Side chains at an antibody interface with a cupin protein

The starting design is an antibody Fv, with a heavy chain (HC) and a light chain (LC), modelled against a cupin domain-containing protein from Bacillota.

Target sequence: MTNPNRNFELFKVEVKPHCEYNSDGHAPKTQEYILVARGELTIQLATGKYVLKEGDSIHFDCYLPHIFINHLDTMLEFTDIIYYL

Starting design: VH: EVQLVQSGAEVKKPGASVKVSCEASGYTYDYHYDNWVRQATGQGPEWMGWMFLSSGYPGYAQKFQGRVTLTGDTSISTAYMELSSLRSEDTAVYYCARELLPVGAKPKPKEELWGRGTLVTVSS VL: DIVMTQSPSILSASVGDRVTITCRASQTIYNYLAWYQQKPAEAPKLLIYKASTLQSGVPSRFSGSGSGTEFTLTISSLQPDDFGIYYCQQDINLKLNFGQGTKVEIK

Backbone model:
């Protein structure tokens, strides 16, 4: 759900078992916040690769390409906030 | 300190299979990718695939899809690469390379380990 | 697959020389580039990742630069231990494509 008059977009993201989501990056000067709700997120960022467990969060510059990966046999769910500076 | 110990050299006939092991000595259970890379004499390294050992789930290079099987046994911290239908051009040194992933959001220096390699020779 | 092309293929140099090796990617890989050194009968050794970040334990005479499609590895003053083969490798998409290598040998 997006609103063109807001400085952010909020998504609920679901990633099926053994699937990945590739992002080519967002507009310049954008930030992204992830909060893992269910499962484990493996994420590739320009700064490195990380594993986030349920309840973990991460904040990063999202104008560069990044990959969200679900390596488990169960559904991955996370909240994704893209904030425009 | 963690070391990756690979199984010994193998000599195989065309059409056979080979299974190379890669065991972490002194390892605690962390999240990591095990990459398999081979290198024929005089050639650059050739990536074969990755294994995310904690989940047991692999990803394969297209060239090797259908011939390579990557597996792992977390109870002994060991990854395996099996290559079937061997041909003479499969003669190479086979390496495992491990990238350890930090848990949580805090950036850390990259941690990467390489095995010493396993020579596989395919000859008639 | 992303093709990684190195130049030169062979570089003859003397101890103390400044050595420059280039790597070109077939499409932008931003800063997702690593440099490796390989000595005879050894596994590749990571020198630089993220195009310019020096791996722990690697001497400061090694440096990397570039982004996008063109990258450079520089050895400011070549030492006897630096002769060997150097590879670039991309890591933008979990599919690890290597260059074909640059051999640095004694002039």
């Amino acid at each position: 759900m997006t609103n063109p008059n807001r400085n952010f977009e909020l998504f609920k993201v679901e990633v099926k078992p053994h699937c990945e989501y590739n992002s080519d990056g967002h507009a310049p000067k954008t930030q992204e916040y992830i909060l893992v709700a269910r499962g484990e997120l493996t994420i590739q960022l320009a700064t490195g690769k990380y594993v986030l467990k349920e309840g973990d969060s991460i904040h990063f510059d999202c104008y560069l390409p990044h990959i969200f990966i679900n390596h488990l046999d169960t559904m991955l769910e996370f909240t994704d906030i893209i904030y425009y500076l | 300190e963690v070391q990756l110990v690979q199984s010994g050299a193998e000599v195989k006939k065309p059409g056979a299979s080979v299974k190379v092991s890669c065991e972490a000595s002194g390892y605690t259970y962390d999240y990591h990718y095990d990459n398999w890379v081979r290198q024929a004499t005089g050639q650059g390294p050739e990536w074969m695939g990755w294994m995310f050992l904690s989940s047991g789930y692999p990803g394969y290079a297209q060239k090797f899809q259908g011939r390579v099987t990557l597996t792992g046994d977390t109870s002994i911290s060991t990854a395996y690469m099996e290559l079937s239908s061997l041909r003479s051009e499969d003669t190479a040194v086979y390496y495992c390379a491990r990238e350890l992933l930090p848990v949580g959001a805090k950036p850390k220096p990259k941690e990467e380990l390489w095995g010493r390699g396993t020579l596989v020779t395919v000859s008639s | 697959d992303i093709v990684m092309t190195q130049s030169p293929s062979i570089l003859s140099a003397s101890v103390g020389d400044r050595v420059t090796i280039t790597c070109r990617a077939s499409q932008t890989i931003y800063n997702y580039l690593a440099w490796y050194q390989q000595k005879p009968a050894e596994a590749p050794k990571l020198l630089i990742y993220k195009a310019s970040t020096l791996q722990s334990g690697v001497p400061s005479r090694f440096s990397g630069s570039g982004s996008g499609t063109e990258f450079t590895l520089t050895i400011s003053s070549l030492q006897p231990d630096d002769f060997g083969i150097y590879y670039c490798q991309q890591d933008i998409n979990l599919k690890l494509n290597f260059g074909q290598g640059t051999k640095v040998e004694i002039k």

Numbering runs sequentially along each chain, not by an antibody scheme. Antibody residues are marked HC or LC, and unmarked residues are the target's. All structures and binding effects here are predicted from computer models, not measured.

The design sits across the target strand bearing Lys49, Tyr50 and Val51. CDR-H3 runs alongside it, making backbone hydrogen bonds to Val51, while HC Glu99 and LC Asp91 form salt bridges with Lys49. CDR-H1 and CDR-H2 gather around His71, and the LC loops cover Gln44 to Thr47 and Pro65. Each candidate is compared with the reference, the best design so far.

1. Q: What does the swap LC L94I do in CDR-L3? A: It is predicted to impair binding. LC Leu94 packs against Lys49 and Ile69, whereas the isoleucine version yields no reliable pose. Branching nearer the backbone may fit poorly here, even at the same size.

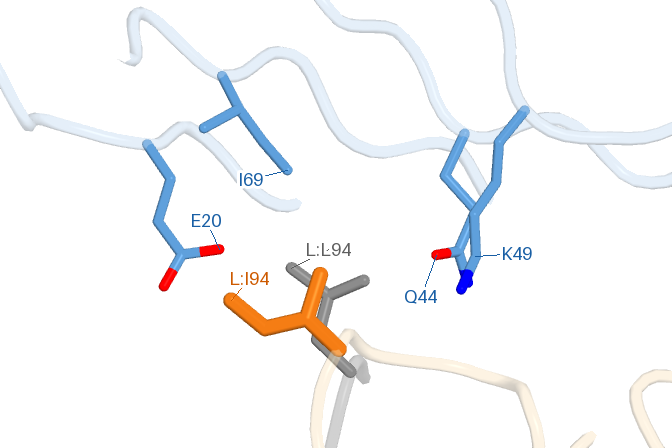
LC L94I near target Glu20, Gln44, Lys49 and Ile69; in close-ups the old side chain is gray, the new one orange and the target's residues blue. These views use one predicted model apiece and draw its polar contacts as dashes; a bond that most other predictions lack is treated as absent in the text.

2. Q: How does HC L101G fare in CDR-H3? A: The predicted loss is large. HC Leu101 rests on Lys49 and Val51, and with glycine the complex cannot be modelled confidently. Removing the side chain probably takes away nonpolar packing and loosens the loop.

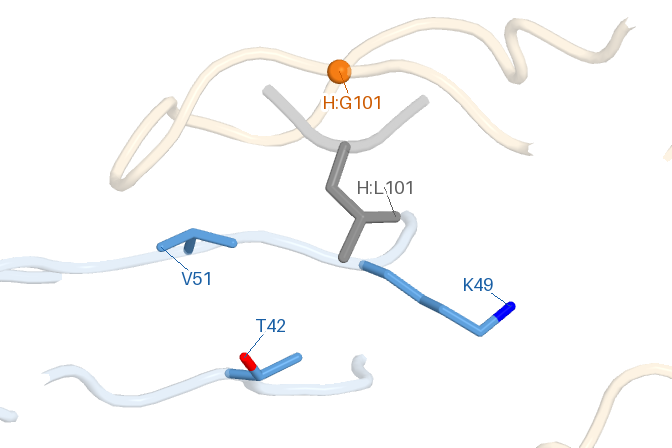
HC L101G, overlaid on the earlier pose, with target Thr42, Lys49 and Val51.

3. Q: What about HC Y33R in CDR-H1? A: It is predicted to be very damaging. HC Tyr33 touches Thr42, Lys49 and His71 and hydrogen-bonds to His71. Arginine gives no dependable pose, perhaps because it replaces a flat ring with a positive charge beside Lys49.

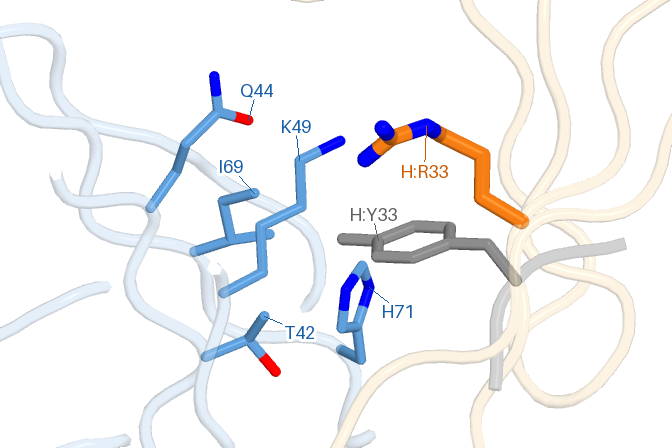
HC Y33R with target Thr42, Gln44, Lys49, Ile69 and His71.

4. Q: What happens when HC L101R and LC N93Y come together? A: The candidate is predicted to bind far more weakly, and its placement is uncertain. HC Leu101 had packed on Lys49 and Val51, while LC Asn93 only grazed Gln44 and Ile67. Arginine beside Lys49 is a plausible culprit, but the swaps are not separated.

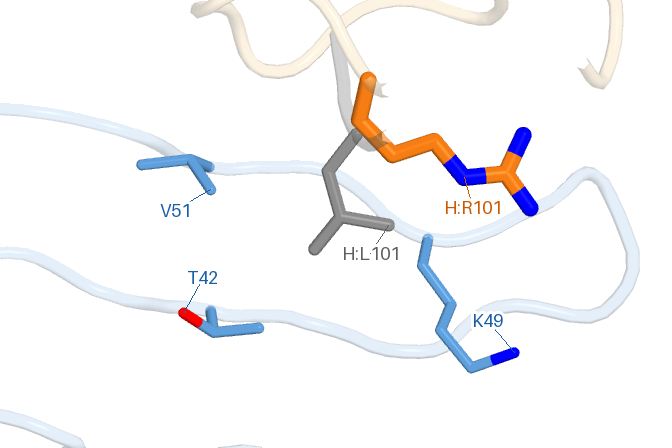
HC L101R, overlaid on the earlier pose, with target Thr42, Lys49 and Val51.

5. Q: How does HC Y57H play out in CDR-H2? A: It is predicted to improve binding and becomes the reference. HC Tyr57 packs only against His18. Histidine keeps that contact and also packs against and hydrogen-bonds to His71, so its compact, polar ring seems suited to bridging the target's histidines.

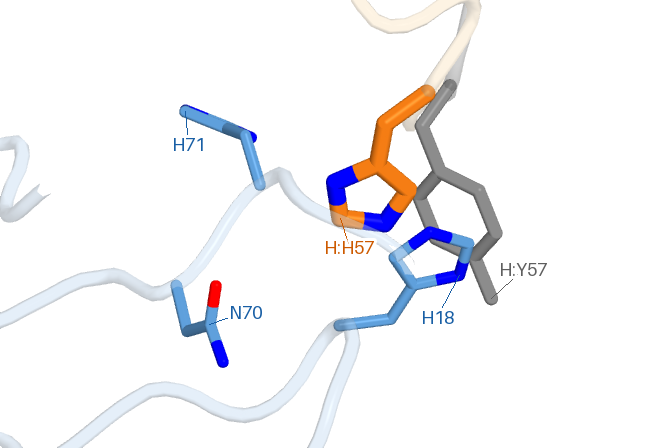
HC Y57H with target His18, Asn70 and His71.

6. Q: What follows from HC G104W in CDR-H3? A: A large predicted loss. HC Gly104 makes a backbone hydrogen bond with Val51, and no trustworthy pose emerges with tryptophan. This close approach may leave no room for a side chain, or may need glycine's backbone freedom.

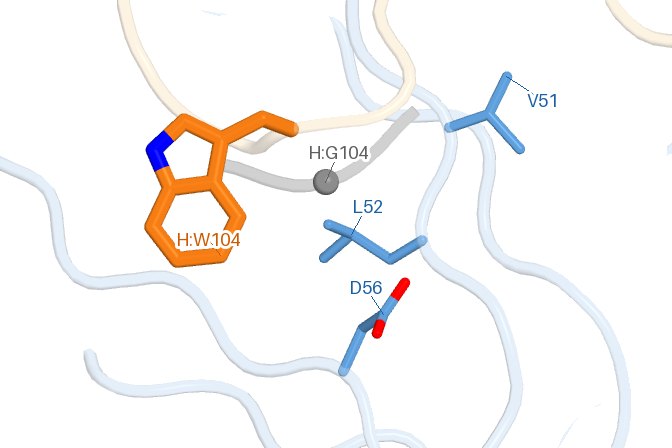
HC G104W, overlaid on the earlier pose, with target Val51, Leu52 and Asp56.

7. Q: What does LC N93R change? A: The candidate is predicted to bind much more tightly and is the new reference. Where asparagine hardly reached the target, LC Arg93 packs on Asn22 and forms a salt bridge with Asp24, suggesting that length and polarity matter. Its backbone also takes over from LC Ile92 in bonding to Gln44, and LC Asn31 gains a bond to the Ala46 backbone.

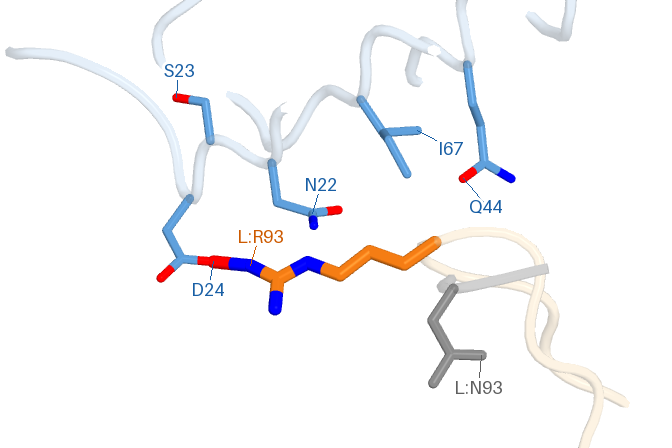
LC N93R with target Asn22, Ser23, Asp24, Gln44 and Ile67.

8. Q: How do HC H57T and LC Y32F fare as a pair? A: They are predicted to be damaging. HC Thr57 still engages His71, now bonding to its backbone, but loses His18. LC Phe32, in CDR-L1, keeps the ring's packing but lacks tyrosine's hydrogen bonds to the backbone of Leu45, Ala46 and Pro65. This candidate alone cannot apportion the blame.

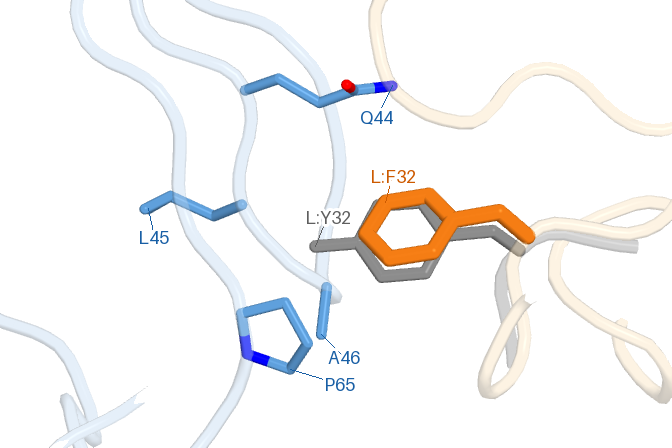
LC Y32F with target Gln44, Leu45, Ala46 and Pro65.

9. Q: And LC Y32L? A: It is predicted to be tolerated, and the reference stands. Leucine merely brushes Leu45 and Ala46, giving up the tyrosine's hydrogen bonds and most of its packing, and LC Leu94 slips off Gln44. The contacts do not explain why this costs so little.

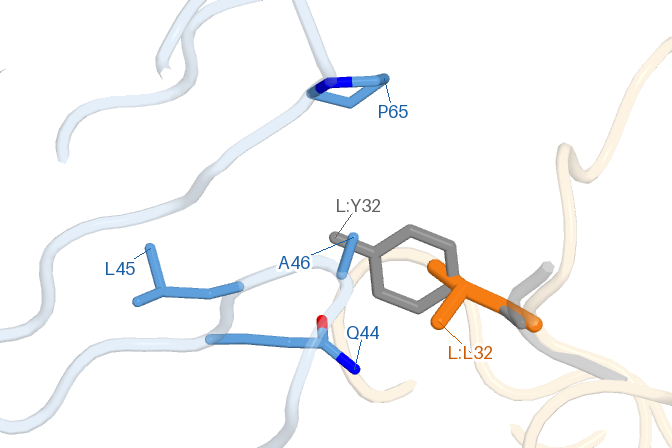
LC Y32L with target Gln44, Leu45, Ala46 and Pro65.

10. Q: What comes of combining HC Y33S with HC L101W? A: The pair is predicted to impair binding severely. HC Trp101 adds Thr42 and Tyr50 to leucine's contacts, but HC Ser33 has no stable contact, and HC Ser55 and HC His57 lose their bonds to His71. The weakened hold on His71 may be the cause, though either swap could contribute.

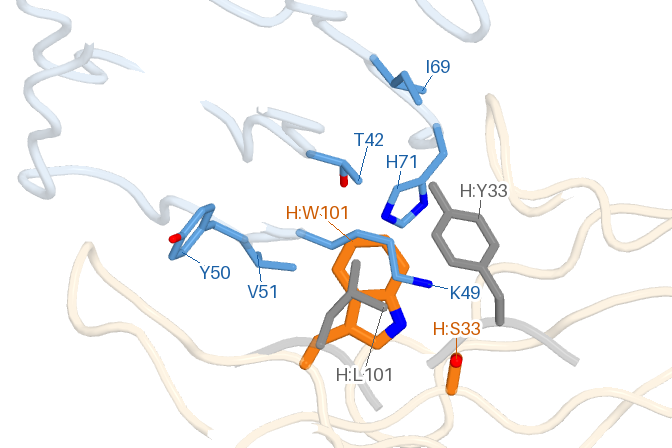
HC L101W and HC Y33S with target Thr42, Lys49, Tyr50, Val51, Ile69 and His71.

11. Q: Where does LC I92Y lead in CDR-L3? A: To a large predicted loss. LC Ile92 packs on Pro65, but the tyrosine lands on His71, and the salt bridge from LC Arg93 to Asp24 disappears, as does HC Tyr31's packing on Lys53. The bulkier ring appears to shift the whole binding pose.

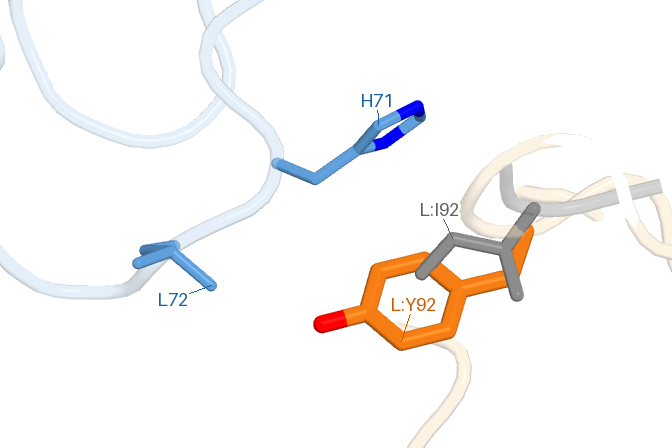
LC I92Y, with the old binder overlaid on the new pose, near target His71 and Leu72.

12. Q: What does LC Y32F do by itself? A: Predicted binding is about unchanged, so the reference stays. Phenylalanine packs along Gln44 to Ala46 and on Pro65 without the hydroxyl's hydrogen bonds, which therefore seem dispensable. This points to HC H57T as the likely problem in candidate 8.

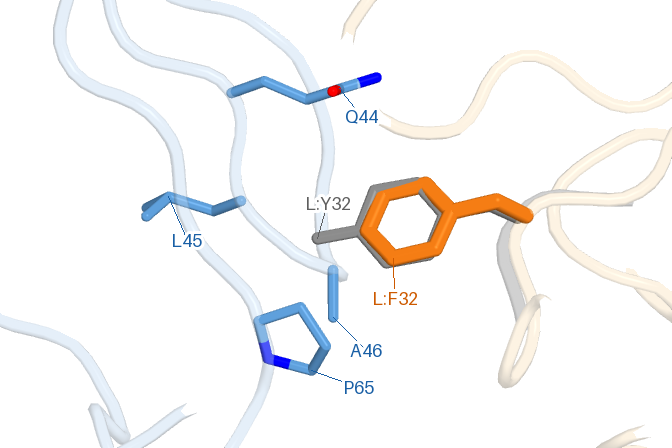
LC Y32F with target Gln44, Leu45, Ala46 and Pro65.

13. Q: What if LC Y32F is joined by HC P102N in CDR-H3? A: This is a predicted gain, and both swaps enter the reference. HC Asn102 keeps proline's Tyr50 packing and backbone bond to Val51, and adds bonds to the Lys49 backbone; unlike proline, it has a backbone NH and a side-chain amide to offer. HC Phe52 also gains Val51, and HC Pro107 gains Tyr50. LC Phe32 still covers Gln44 to Ala46 and was neutral alone, so asparagine probably supplies the benefit.

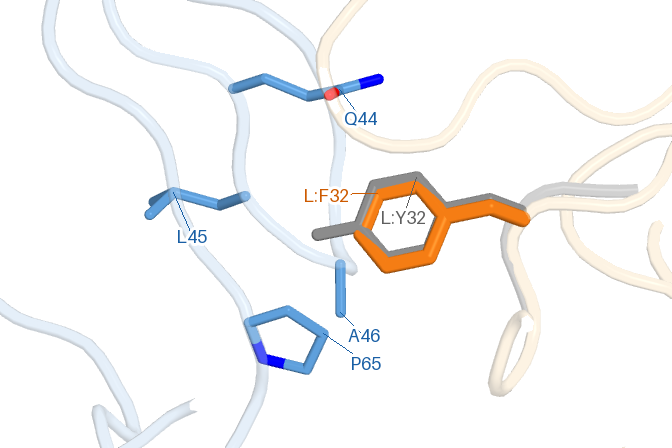
LC Y32F with target Gln44, Leu45, Ala46 and Pro65.

14. Q: What is the effect of HC H57Y, which restores the original residue? A: The candidate is predicted to bind more weakly. Tyrosine keeps His18 but gives up both the packing and the hydrogen bond with His71. Of the residues tried here, only histidine engages both, which likely explains its edge.

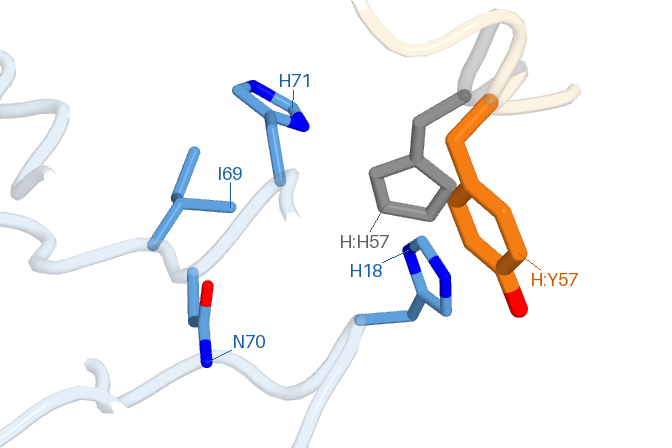
HC H57Y with target His18, Ile69, Asn70 and His71.

15. Q: How does LC R93M compare? A: It is predicted to impair binding. Methionine settles among Thr42, Ile43, Gln44, Lys49, Ile67 and Ile69, abandoning Asn22, Ser23 and Asp24, while LC Leu94 loses Gln44 and Lys49. Nonpolar packing apparently cannot make up for these contacts.

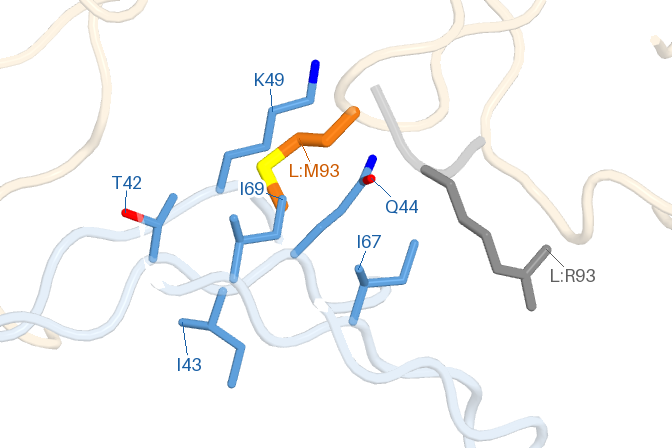
LC R93M, with the old binder overlaid on the new pose, near target Thr42, Ile43, Gln44, Lys49, Ile67 and Ile69.

16. Q: What do HC F52L in CDR-H2 and HC G104S do together? A: They are predicted to be highly damaging. HC Leu52 keeps His71 but loses Val51. HC Ser104 only skims Tyr50, without glycine's backbone bond to Val51, and HC Pro107 leaves Tyr50. This fits a preference for glycine, though neither swap is isolated.

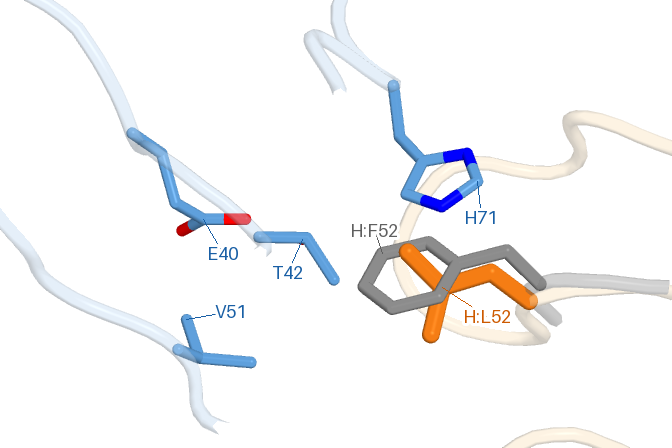
HC F52L with target Glu40, Thr42, Val51 and His71.

17. Q: What happens with LC R93Y? A: It is predicted to be tolerated, leaving the reference in place. Tyrosine trades the Asp24 salt bridge for a hydrogen bond, keeps Asn22, Ser23 and Gln44, and adds packing from Pro65 to Ile67. Polar reach to Asp24 thus seems to matter more than charge. It also casts further suspicion on HC L101R in candidate 4, although the background differs.

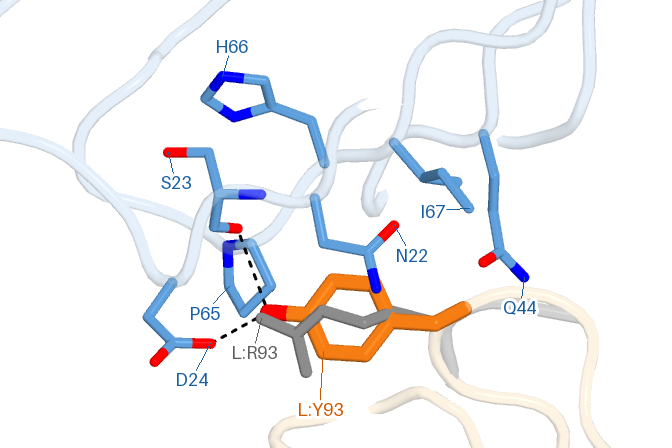
LC R93Y with target Asn22, Ser23, Asp24, Gln44, Pro65, His66 and Ile67.

The best design is candidate 13, carrying HC Y57H, HC P102N, LC Y32F and LC N93R. It has a confidently modelled interface and is predicted to bind far more tightly than the start.

Final design: VH: EVQLVQSGAEVKKPGASVKVSCEASGYTYDYHYDNWVRQATGQGPEWMGWMFLSSGHPGYAQKFQGRVTLTGDTSISTAYMELSSLRSEDTAVYYCARELLNVGAKPKPKEELWGRGTLVTVSS VL: DIVMTQSPSILSASVGDRVTITCRASQTIYNFLAWYQQKPAEAPKLLIYKASTLQSGVPSRFSGSGSGTEFTLTISSLQPDDFGIYYCQQDIRLKLNFGQGTKVEIK

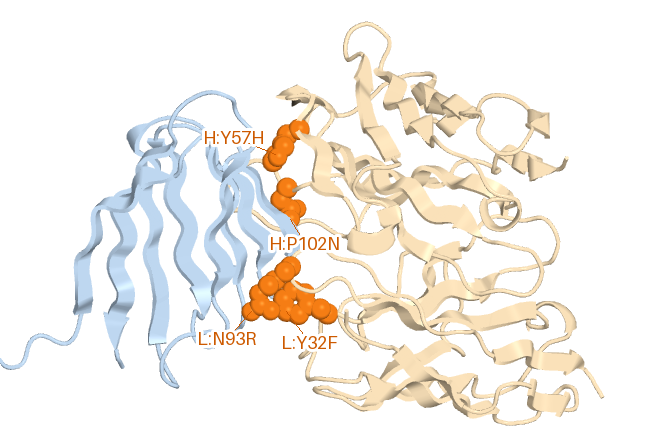
The whole final complex, with the target pale blue, the binder pale orange and side chains that differ from the start as orange spheres.

For this target, the predictions favor a CDR-H3 that pairs with the Lys49 to Val51 backbone, using leucine at HC 101, asparagine at HC 102 and glycine at HC 104. They favor surrounding His71 with rings, particularly tyrosine at HC 33 and histidine at HC 57, which also reaches His18. LC 93 does best with a long side chain whose polar tip reaches Asp24, such as arginine or tyrosine, flanked by LC Ile92 and LC Leu94. LC 32 is forgiving, accepting tyrosine, phenylalanine or leucine. The acidic partners of Lys49, HC Glu99 and LC Asp91, remain in place but are untested.

The predictions argue against adding positive charge beside Lys49, stripping the side chain from HC 101, enlarging HC 104, or placing tyrosine at LC 92, methionine at LC 93 or isoleucine at LC 94.